# A nanobody against an archaeal CARDB domain

The starting design is a 119-residue nanobody that sits with all three CDR loops against its target, a CARDB domain-containing protein from an Archaeoglobales archaeon.

Target: MQLVAEEIRLSNPSPEAGESIKVHVKIYNSGEALKNVWVFFYWVPELIFNNQQLKKYLNPEYEIHKEFFEEFNSNTQKTVTFDWTVKEGFKGLFVYAEIQGD

Starting nanobody: QVQLQESGGGLVQSGGSLRLSCAASRNNYFILSMGWYRQAPGNQRELVASIFLSDRIKYVDSVKGRFTISRDIAENTVYLQMNSLNPEDTAVYYCKGTVLLGLKQRDYWGKGTQVTVSS

Folding the sequences together gives this model.
């Protein structure tokens, strides 16, 4: 799997806590074709420098959105758009993908 | 570049045990998951076990109750304890790491370690 979040765009680039914004993410597959891919979106309240810090936020409290792709072909792009009510202390976004079982 | 180094393979009699280790090189990146895949000659590479940074664990059905995956987050190392081995477990075992560097997510593979189970 080789995926790149090529663009992450907020409808308001400096949102306040409690503000509803749109999040636009362009994801490019530079690897082989994928089937049954989940993409997860998390917010974080601090800069992340190591796995132990990141682990603290891999839970439902920090999950913003998830998107399922039945197919994600090689050398193609997908756009994910969703609404989010910004949380107090918002510092950054974290995006990762995984193959649904098997 | 991420480098994965497997160790602990070898030849063992049926009913025996082996412990595999895989260490990822130390760099500025996040390891979202680590796991083990295996490939016997003429077959496709298959998942054996994986462990996610969130502590979620997956096993293929054929190894449940016999194999245990574990890790050391600080050392970027994953382990596979393989008990009650049988000849059908004979394969090359590959370590896989799913890594995030900036906005890029990429899978890395080790070179593999041979496990041979004699009857």
């Amino acid at each position: 799997m080789q995926l790149v979040a090529e663009e992450i765009r907020l409808s308001n680039p400096s949102p306040e806590a409690g503000e509803s914004i749109k999040v636009h993410v362009k994801i490019y597959n530079s690897g082989e074709a994928l089937k049954n891919v989940w993409v997860f979106f998390y917010w974080v309240p601090e800069l992340i420098f190591n796995n132990q810090q990141l682990k603290k936020y891999l839970n439902p409290e920090y999950e913003i959105h998830k998107e399922f792709f039945e197919e994600f072909n090689s050398n193609t792009q997908k756009t994910v758009t969703f609404d989010w009510t910004v949380k107090e202390g918002f510092k950054g976004l974290f995006v990762y993908a995984e193959i649904q079982g098997d | 570049q991420v480098q994965l180094q497997e160790s602990g393979g070898g030849l063992v009699q049926s009913g025996g045990s082996l412990r595999l280790s895989c260490a990822a090189s130390r760099n500025n990146y996040f390891i979202l998951s680590m796991g083990w895949y295996r490939q016997a000659p003429g077959n496709q590479r298959e998942l054996v076990a994986s462990i996610f940074l969130s502590d979620r664990i997956k096993y293929v059905d054929s190894v449940k109750g016999r194999f245990t995956i574990s890790r050391d987050i600080a050392e970027n190392t994953v382990y596979l304890q393989m008990n009650s081995l049988n000849p059908e477990d004979t394969a090359v075992y590959y370590c896989k790491g799913t890594v995030l560097l900036g906005l890029k997510q990429r899978d890395y593979w080790g070179k593999g370690t041979q496990v041979t189970v004699s009857s």

Numbering runs sequentially along each chain, with no antibody scheme. CDR1 and CDR2 gather around the target's helical stretch near N51, L54 and K55, and CDR2 also reaches its E98. CDR3 runs along the target's N-terminal strand, pairing backbone to backbone with M1, L3 and A5.

Every structure and outcome here comes from computer prediction, and none has been measured in an assay. Each round mutates the best design so far and is compared with it.

## The loops around the helix and sheet

Q: What does L100F do in CDR3?

A: It brings a large predicted loss. L100 rests against the target's F94, while the mutant has no reliable pose. A rigid aromatic ring may fit poorly where leucine sits.

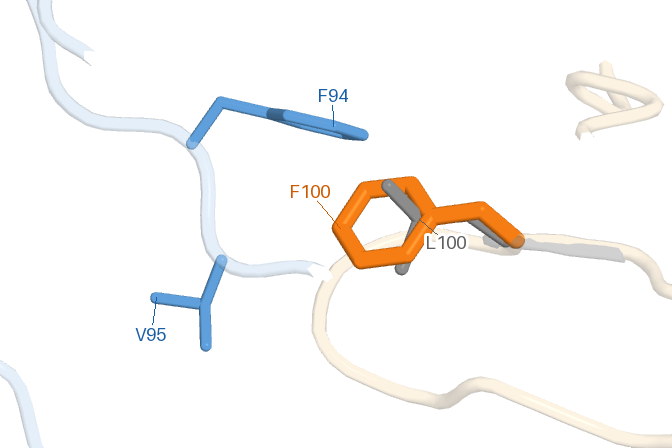
L100F beside the target's F94 and V95, with the old side chain gray, the new one orange and target residues blue, as in all close-ups. Throughout, dashed lines are the polar contacts of just the one model drawn; the text counts only contacts that most of the models share.

Q: How does Y29F/D107T fare?

A: The pair is predicted to bind far worse, and cannot be placed with confidence. Y29 only grazes the target's N51, whereas D107 hydrogen-bonds to and packs against its M1. That makes D107T the likelier cause, though neither is tested alone.

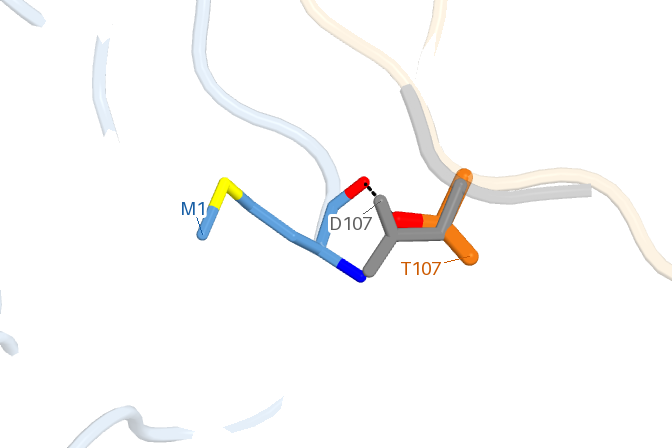
D107T and the target's M1.

Q: What about L53Y in CDR2?

A: The predicted loss is large. L53 nestles among the target's N51, L54, K55 and L58, and with tyrosine no dependable complex emerges. The site is probably too snug for the ring.

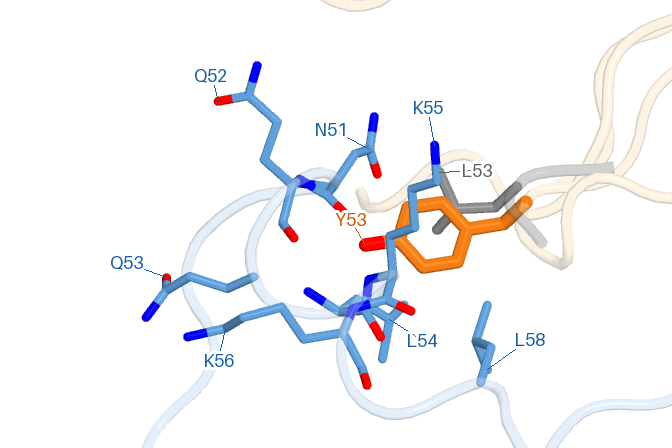
L53Y, laid onto the earlier pose, with the target's N51 to K56 and L58.

Q: And F52R, next door?

A: It is predicted to bind better and becomes the best design so far. Phenylalanine hardly reaches the target's E98. Arginine packs against it, forms a salt bridge with it and hydrogen-bonds to the backbone of the target's D102. The nanobody's K58 also gains a bond to the backbone of G101, while its Q105 loses contact with Y96. A long, positive side chain plausibly suits this acidic patch.

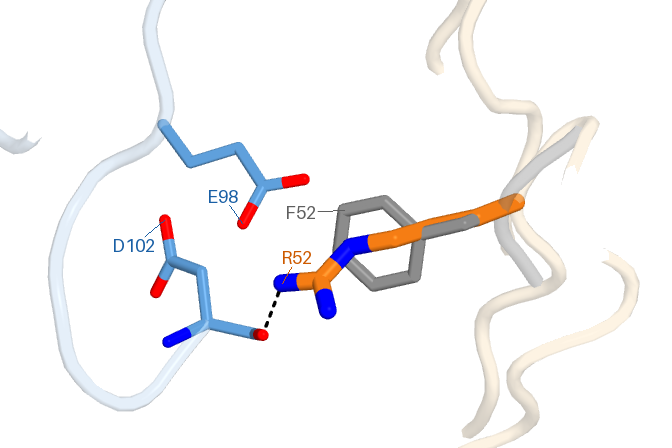
F52R with the target's E98 and D102.

Q: What comes of L32G/K58R/D107N?

A: A large predicted loss, with no trustworthy pose. Glycine removes the side chain lying on the target's F94 and Y96, and the other mutations alter the residues holding its G101 and M1. Their effects cannot be separated.

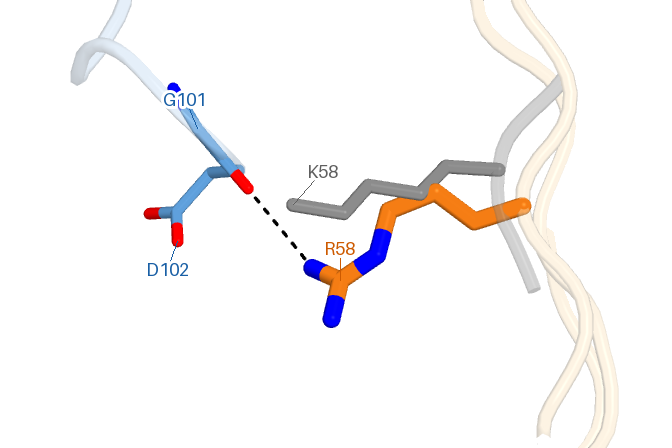
K58R near the target's G101 and D102.

Q: Where does Y29M/F30M/R52W lead?

A: To a predicted gain, and all three are carried forward. M30 covers the same target residues as F30 did (I48, F49, N50 and L54), and M29 brushes F49 to N51. W52 still packs on E98 but gives up arginine's polar bonds, so that salt bridge is not essential.

Elsewhere, framework I73 gains a backbone hydrogen bond to the target's N51, Q105 regains its contact with Y96, and framework R71 no longer sits near the like-charged K55. The nanobody's L32 and L100 both leave F94. No single mutation can take the credit.

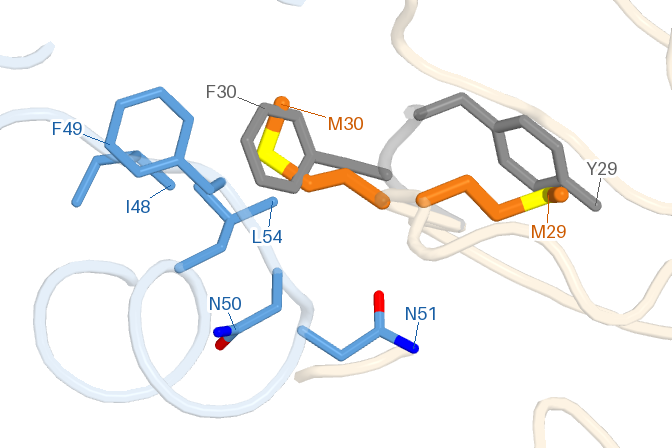
F30M and Y29M with the target's I48 to N51 and L54.

## CDR3 along the target's strands

Q: What happens with Q105I?

A: Predicted binding falls sharply. Isoleucine keeps the backbone pairing with the target's L3 and packs against M1, V95, Y96 and A97, but it cannot make glutamine's hydrogen bond to the A97 backbone. The nanobody's I73 and R106 also lose hydrogen bonds, although CDR2 gains contacts around E98. The amide seems to be worth more here than extra hydrophobic packing.

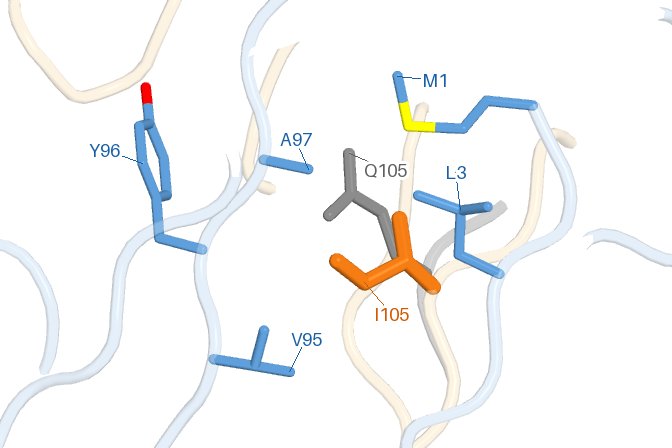
Q105I among the target's M1, L3, V95, Y96 and A97.

## CDR2 and its neighbours

Q: How does L53I/K58E/D107S compare?

A: It is predicted to bind much worse. E58 and S107 retain their predecessors' contacts, while I53 trades the target's L54 for Y96 and adds a backbone bond to K55. New hydrogen bonds appear around the target's E98 to D102, but R56 loses its bond to D102, and framework I73 and N76 both let go of N51. That weaker hold on the helix may matter, whichever mutation causes it.

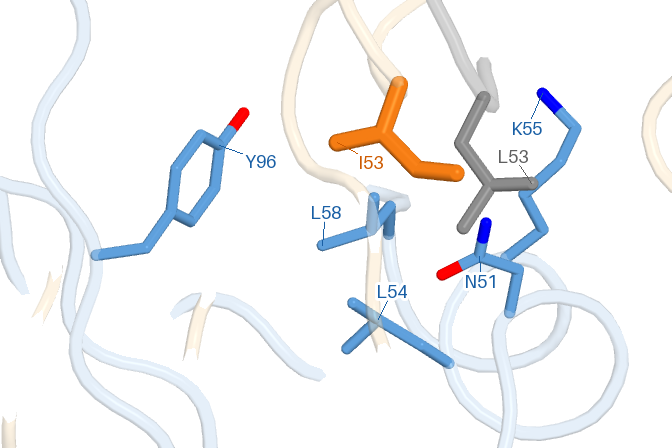
L53I with the target's N51, L54, K55, L58 and Y96.

Q: What is the effect of S54T/T98S?

A: The pair gives a predicted gain and joins the best design so far. Serine only skims the target's L58, while threonine, with its extra methyl group, packs against it. CDR3 position 98 has no consistent target contact before or after, though it could influence the loop's shape. M29 now pairs with the backbone of the target's N51, and L100 settles against L54 and Y96. The methyl is a tempting explanation, but is not tested alone.

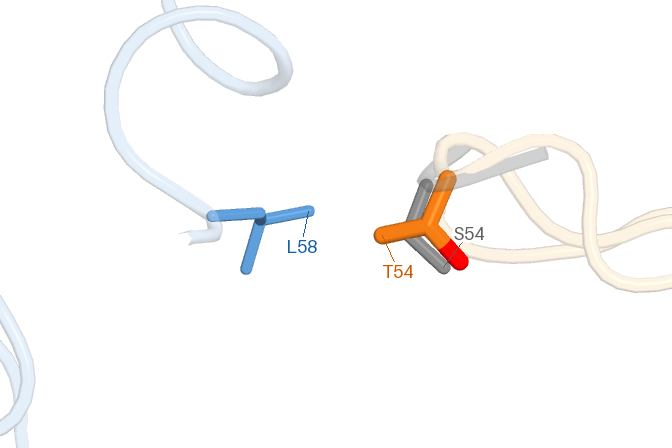
S54T beside the target's L58.

Q: What does I31V/L53I/R56Q do?

A: The predicted loss is large. V31 keeps the backbone bond to the target's N51, but I53 loses touch with L58, and Q56 replaces neither arginine's salt bridge to E98 nor its bond to D102. The nanobody shifts, and its M29 and K58 lose hydrogen bonds too.

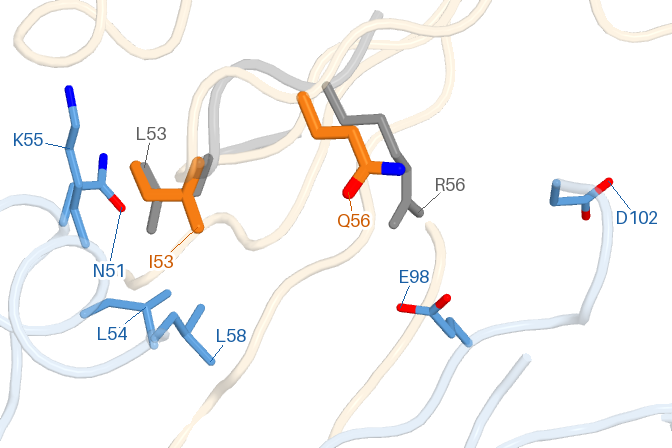
L53I and R56Q with the target's N51, L54, K55, L58, E98 and D102.

Q: And L32F/R56V?

A: This variant is expected to bind far worse, and its placement is uncertain. Phenylalanine adds bulk where L32 meets the target's Y96, and valine removes the charge facing E98. Either could be responsible.

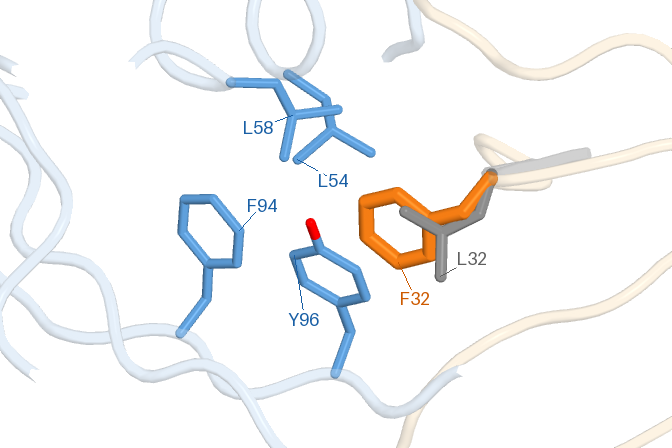
L32F, laid onto the earlier pose, with the target's L54, L58, F94 and Y96.

Q: How about I31T/T54F/D107Y?

A: Predicted binding drops steeply, with no convincing pose. The original residues contact the target's N51, L58 and M1, respectively. Two new aromatic rings could crowd the interface, but that is only an inference.

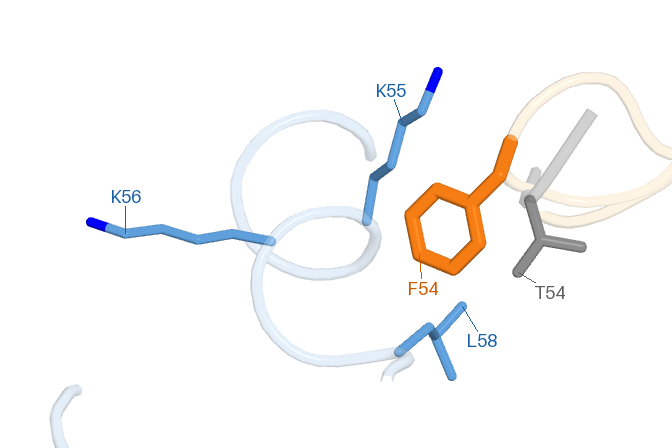
T54F, laid onto the earlier pose, with the target's K55, K56 and L58.

## The contacts with N51, K55 and the strands

Q: What changes with I31V/R106Q?

A: Predicted binding is about the same, so the best design so far stays. V31 preserves the backbone bond to the target's N51, and Q106 lies against Q2 as arginine did. The nanobody's K104 gains contact with Q2, while M29 loses its pairing with N51. This suggests that the I31V/L53I/R56Q loss came mainly from its CDR2 mutations.

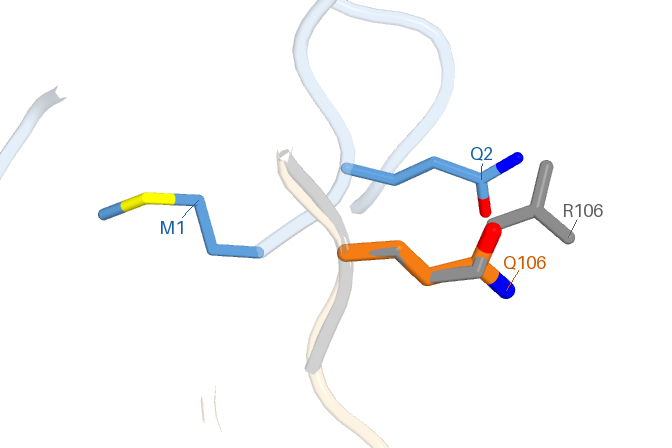
R106Q with the target's M1 and Q2.

Q: What follows from I31L/D55K?

A: A large predicted loss, with no settled pose. The nanobody's D55 forms a salt bridge with the target's K55, so lysine would put two positive charges together. Repulsion is a reasonable guess, although I31L alters a residue bonded to N51 and may contribute.

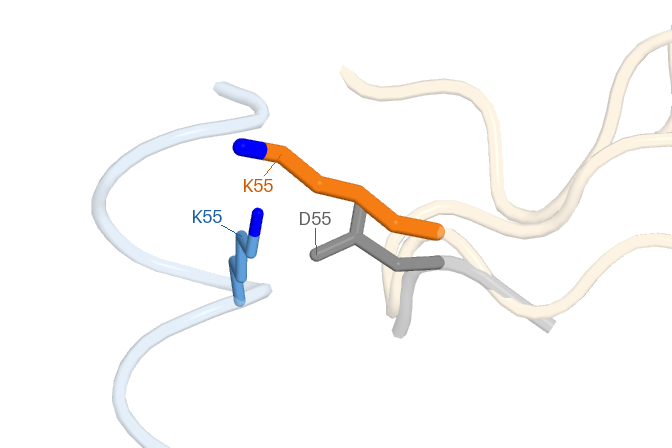
D55K, laid onto the earlier pose, facing the target's K55.

Q: How does I31Q/L53Q/R56Y turn out?

A: It is predicted to bind far worse and yields no reliable complex. Polar glutamines replace two hydrophobic residues by the target's helix, and tyrosine removes the salt bridge to its E98. The blame cannot be divided.

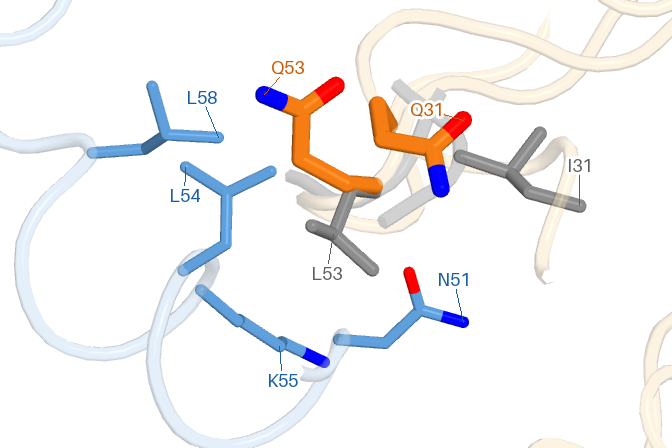
L53Q and I31Q, laid onto the earlier pose, with the target's N51, L54, K55 and L58.

Q: What about D55I/R56K?

A: The predicted loss is again large, and the pose is unresolved. Isoleucine cannot form a salt bridge with the target's K55. Lysine stays positive, but may not span E98 and D102 as arginine does.

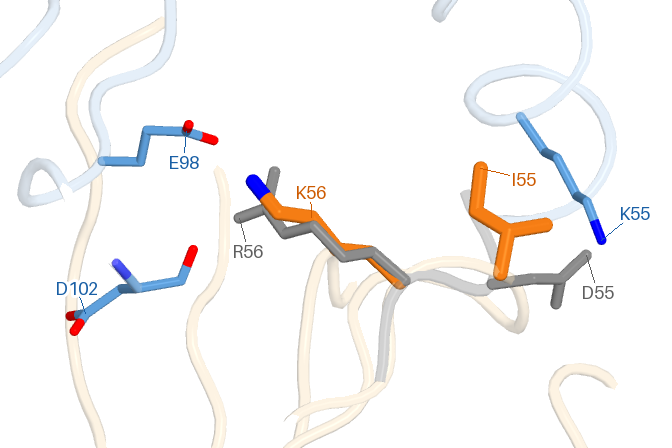
R56K and D55I, laid onto the earlier pose, with the target's K55, E98 and D102.

Q: What does N28D/W52F/L103G bring?

A: Much weaker predicted binding, without a credible pose. N28 is only in glancing contact with the target's F49 and N50. W52F shrinks the ring lying on E98, and glycine may loosen the CDR3 backbone that pairs with A5. None is isolated.

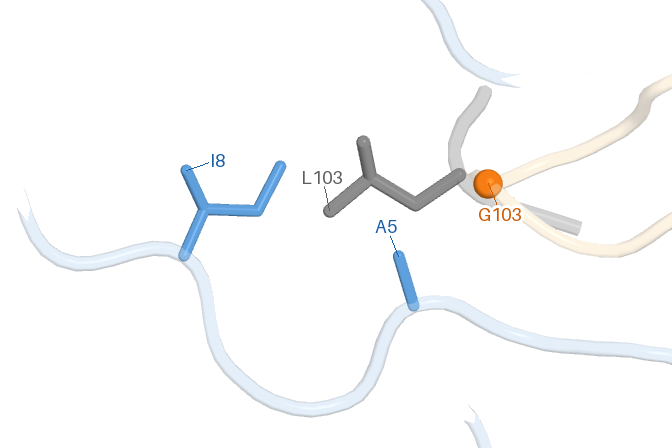
L103G, laid onto the earlier pose, near the target's A5 and I8.

Q: And T54D?

A: It produces a large predicted loss. Threonine's packing against the target's L58 disappears, and aspartate finds no steady partner. The nanobody shifts, losing the M29 and I73 bonds to N51 and the R56 bond to D102. A charge probably sits badly against this hydrophobic spot.

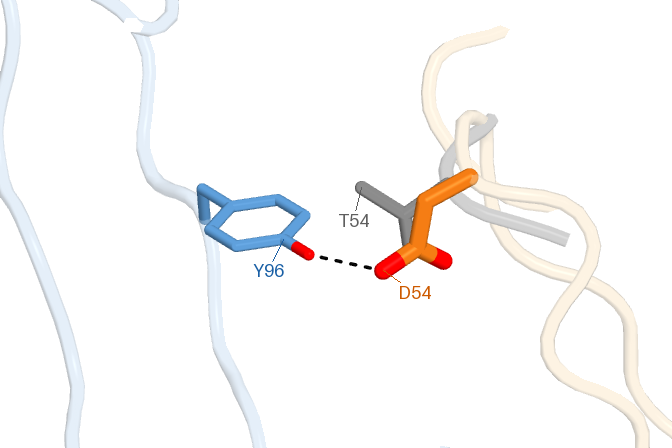
T54D, with the old nanobody laid onto the new pose, and the target's Y96.

## The whole interface

The best design overall carries Y29M/F30M/F52W/S54T/T98S. It is predicted to bind far better than the starting nanobody, with a confidently modelled interface.

Final nanobody: QVQLQESGGGLVQSGGSLRLSCAASRNNMMILSMGWYRQAPGNQRELVASIWLTDRIKYVDSVKGRFTISRDIAENTVYLQMNSLNPEDTAVYYCKGSVLLGLKQRDYWGKGTQVTVSS

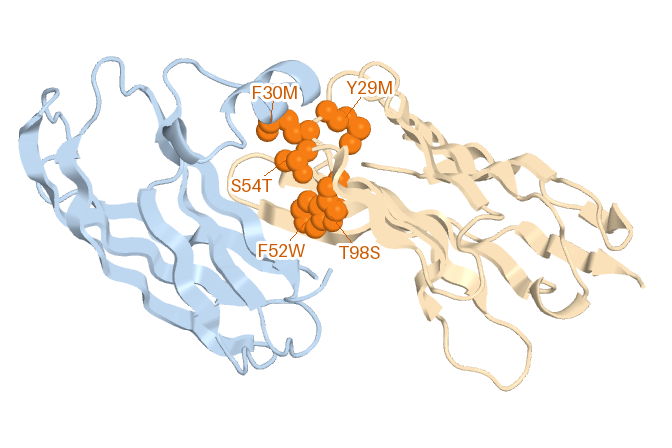
The final complex, with the target pale blue, the nanobody pale orange and side chains that differ from the start as orange spheres.

At the target's helix, the predictions favor hydrophobic packing from nanobody M30, L53 and L100, and a small, uncharged residue such as threonine at 54. The target's N51 is held by hydrogen bonds from M29, I31, I73 and N76. At nanobody position 52, arginine or tryptophan can reach the target's E98.

Along the strands, the predictions favor keeping CDR3's backbone pairing with the target's M1, L3 and A5, and glutamine at 105 to bond with A97. Nanobody L32 on the target's Y96, D55 opposite K55, R56 opposite E98 and D107 at M1 also look worth keeping, though they were only changed in combinations. Valine at 31 and glutamine at 106 are tolerated together.

The clearest things to avoid in the nanobody are tyrosine at 53, phenylalanine at 100, aspartate at 54 and isoleucine at 105, each a large predicted loss on its own.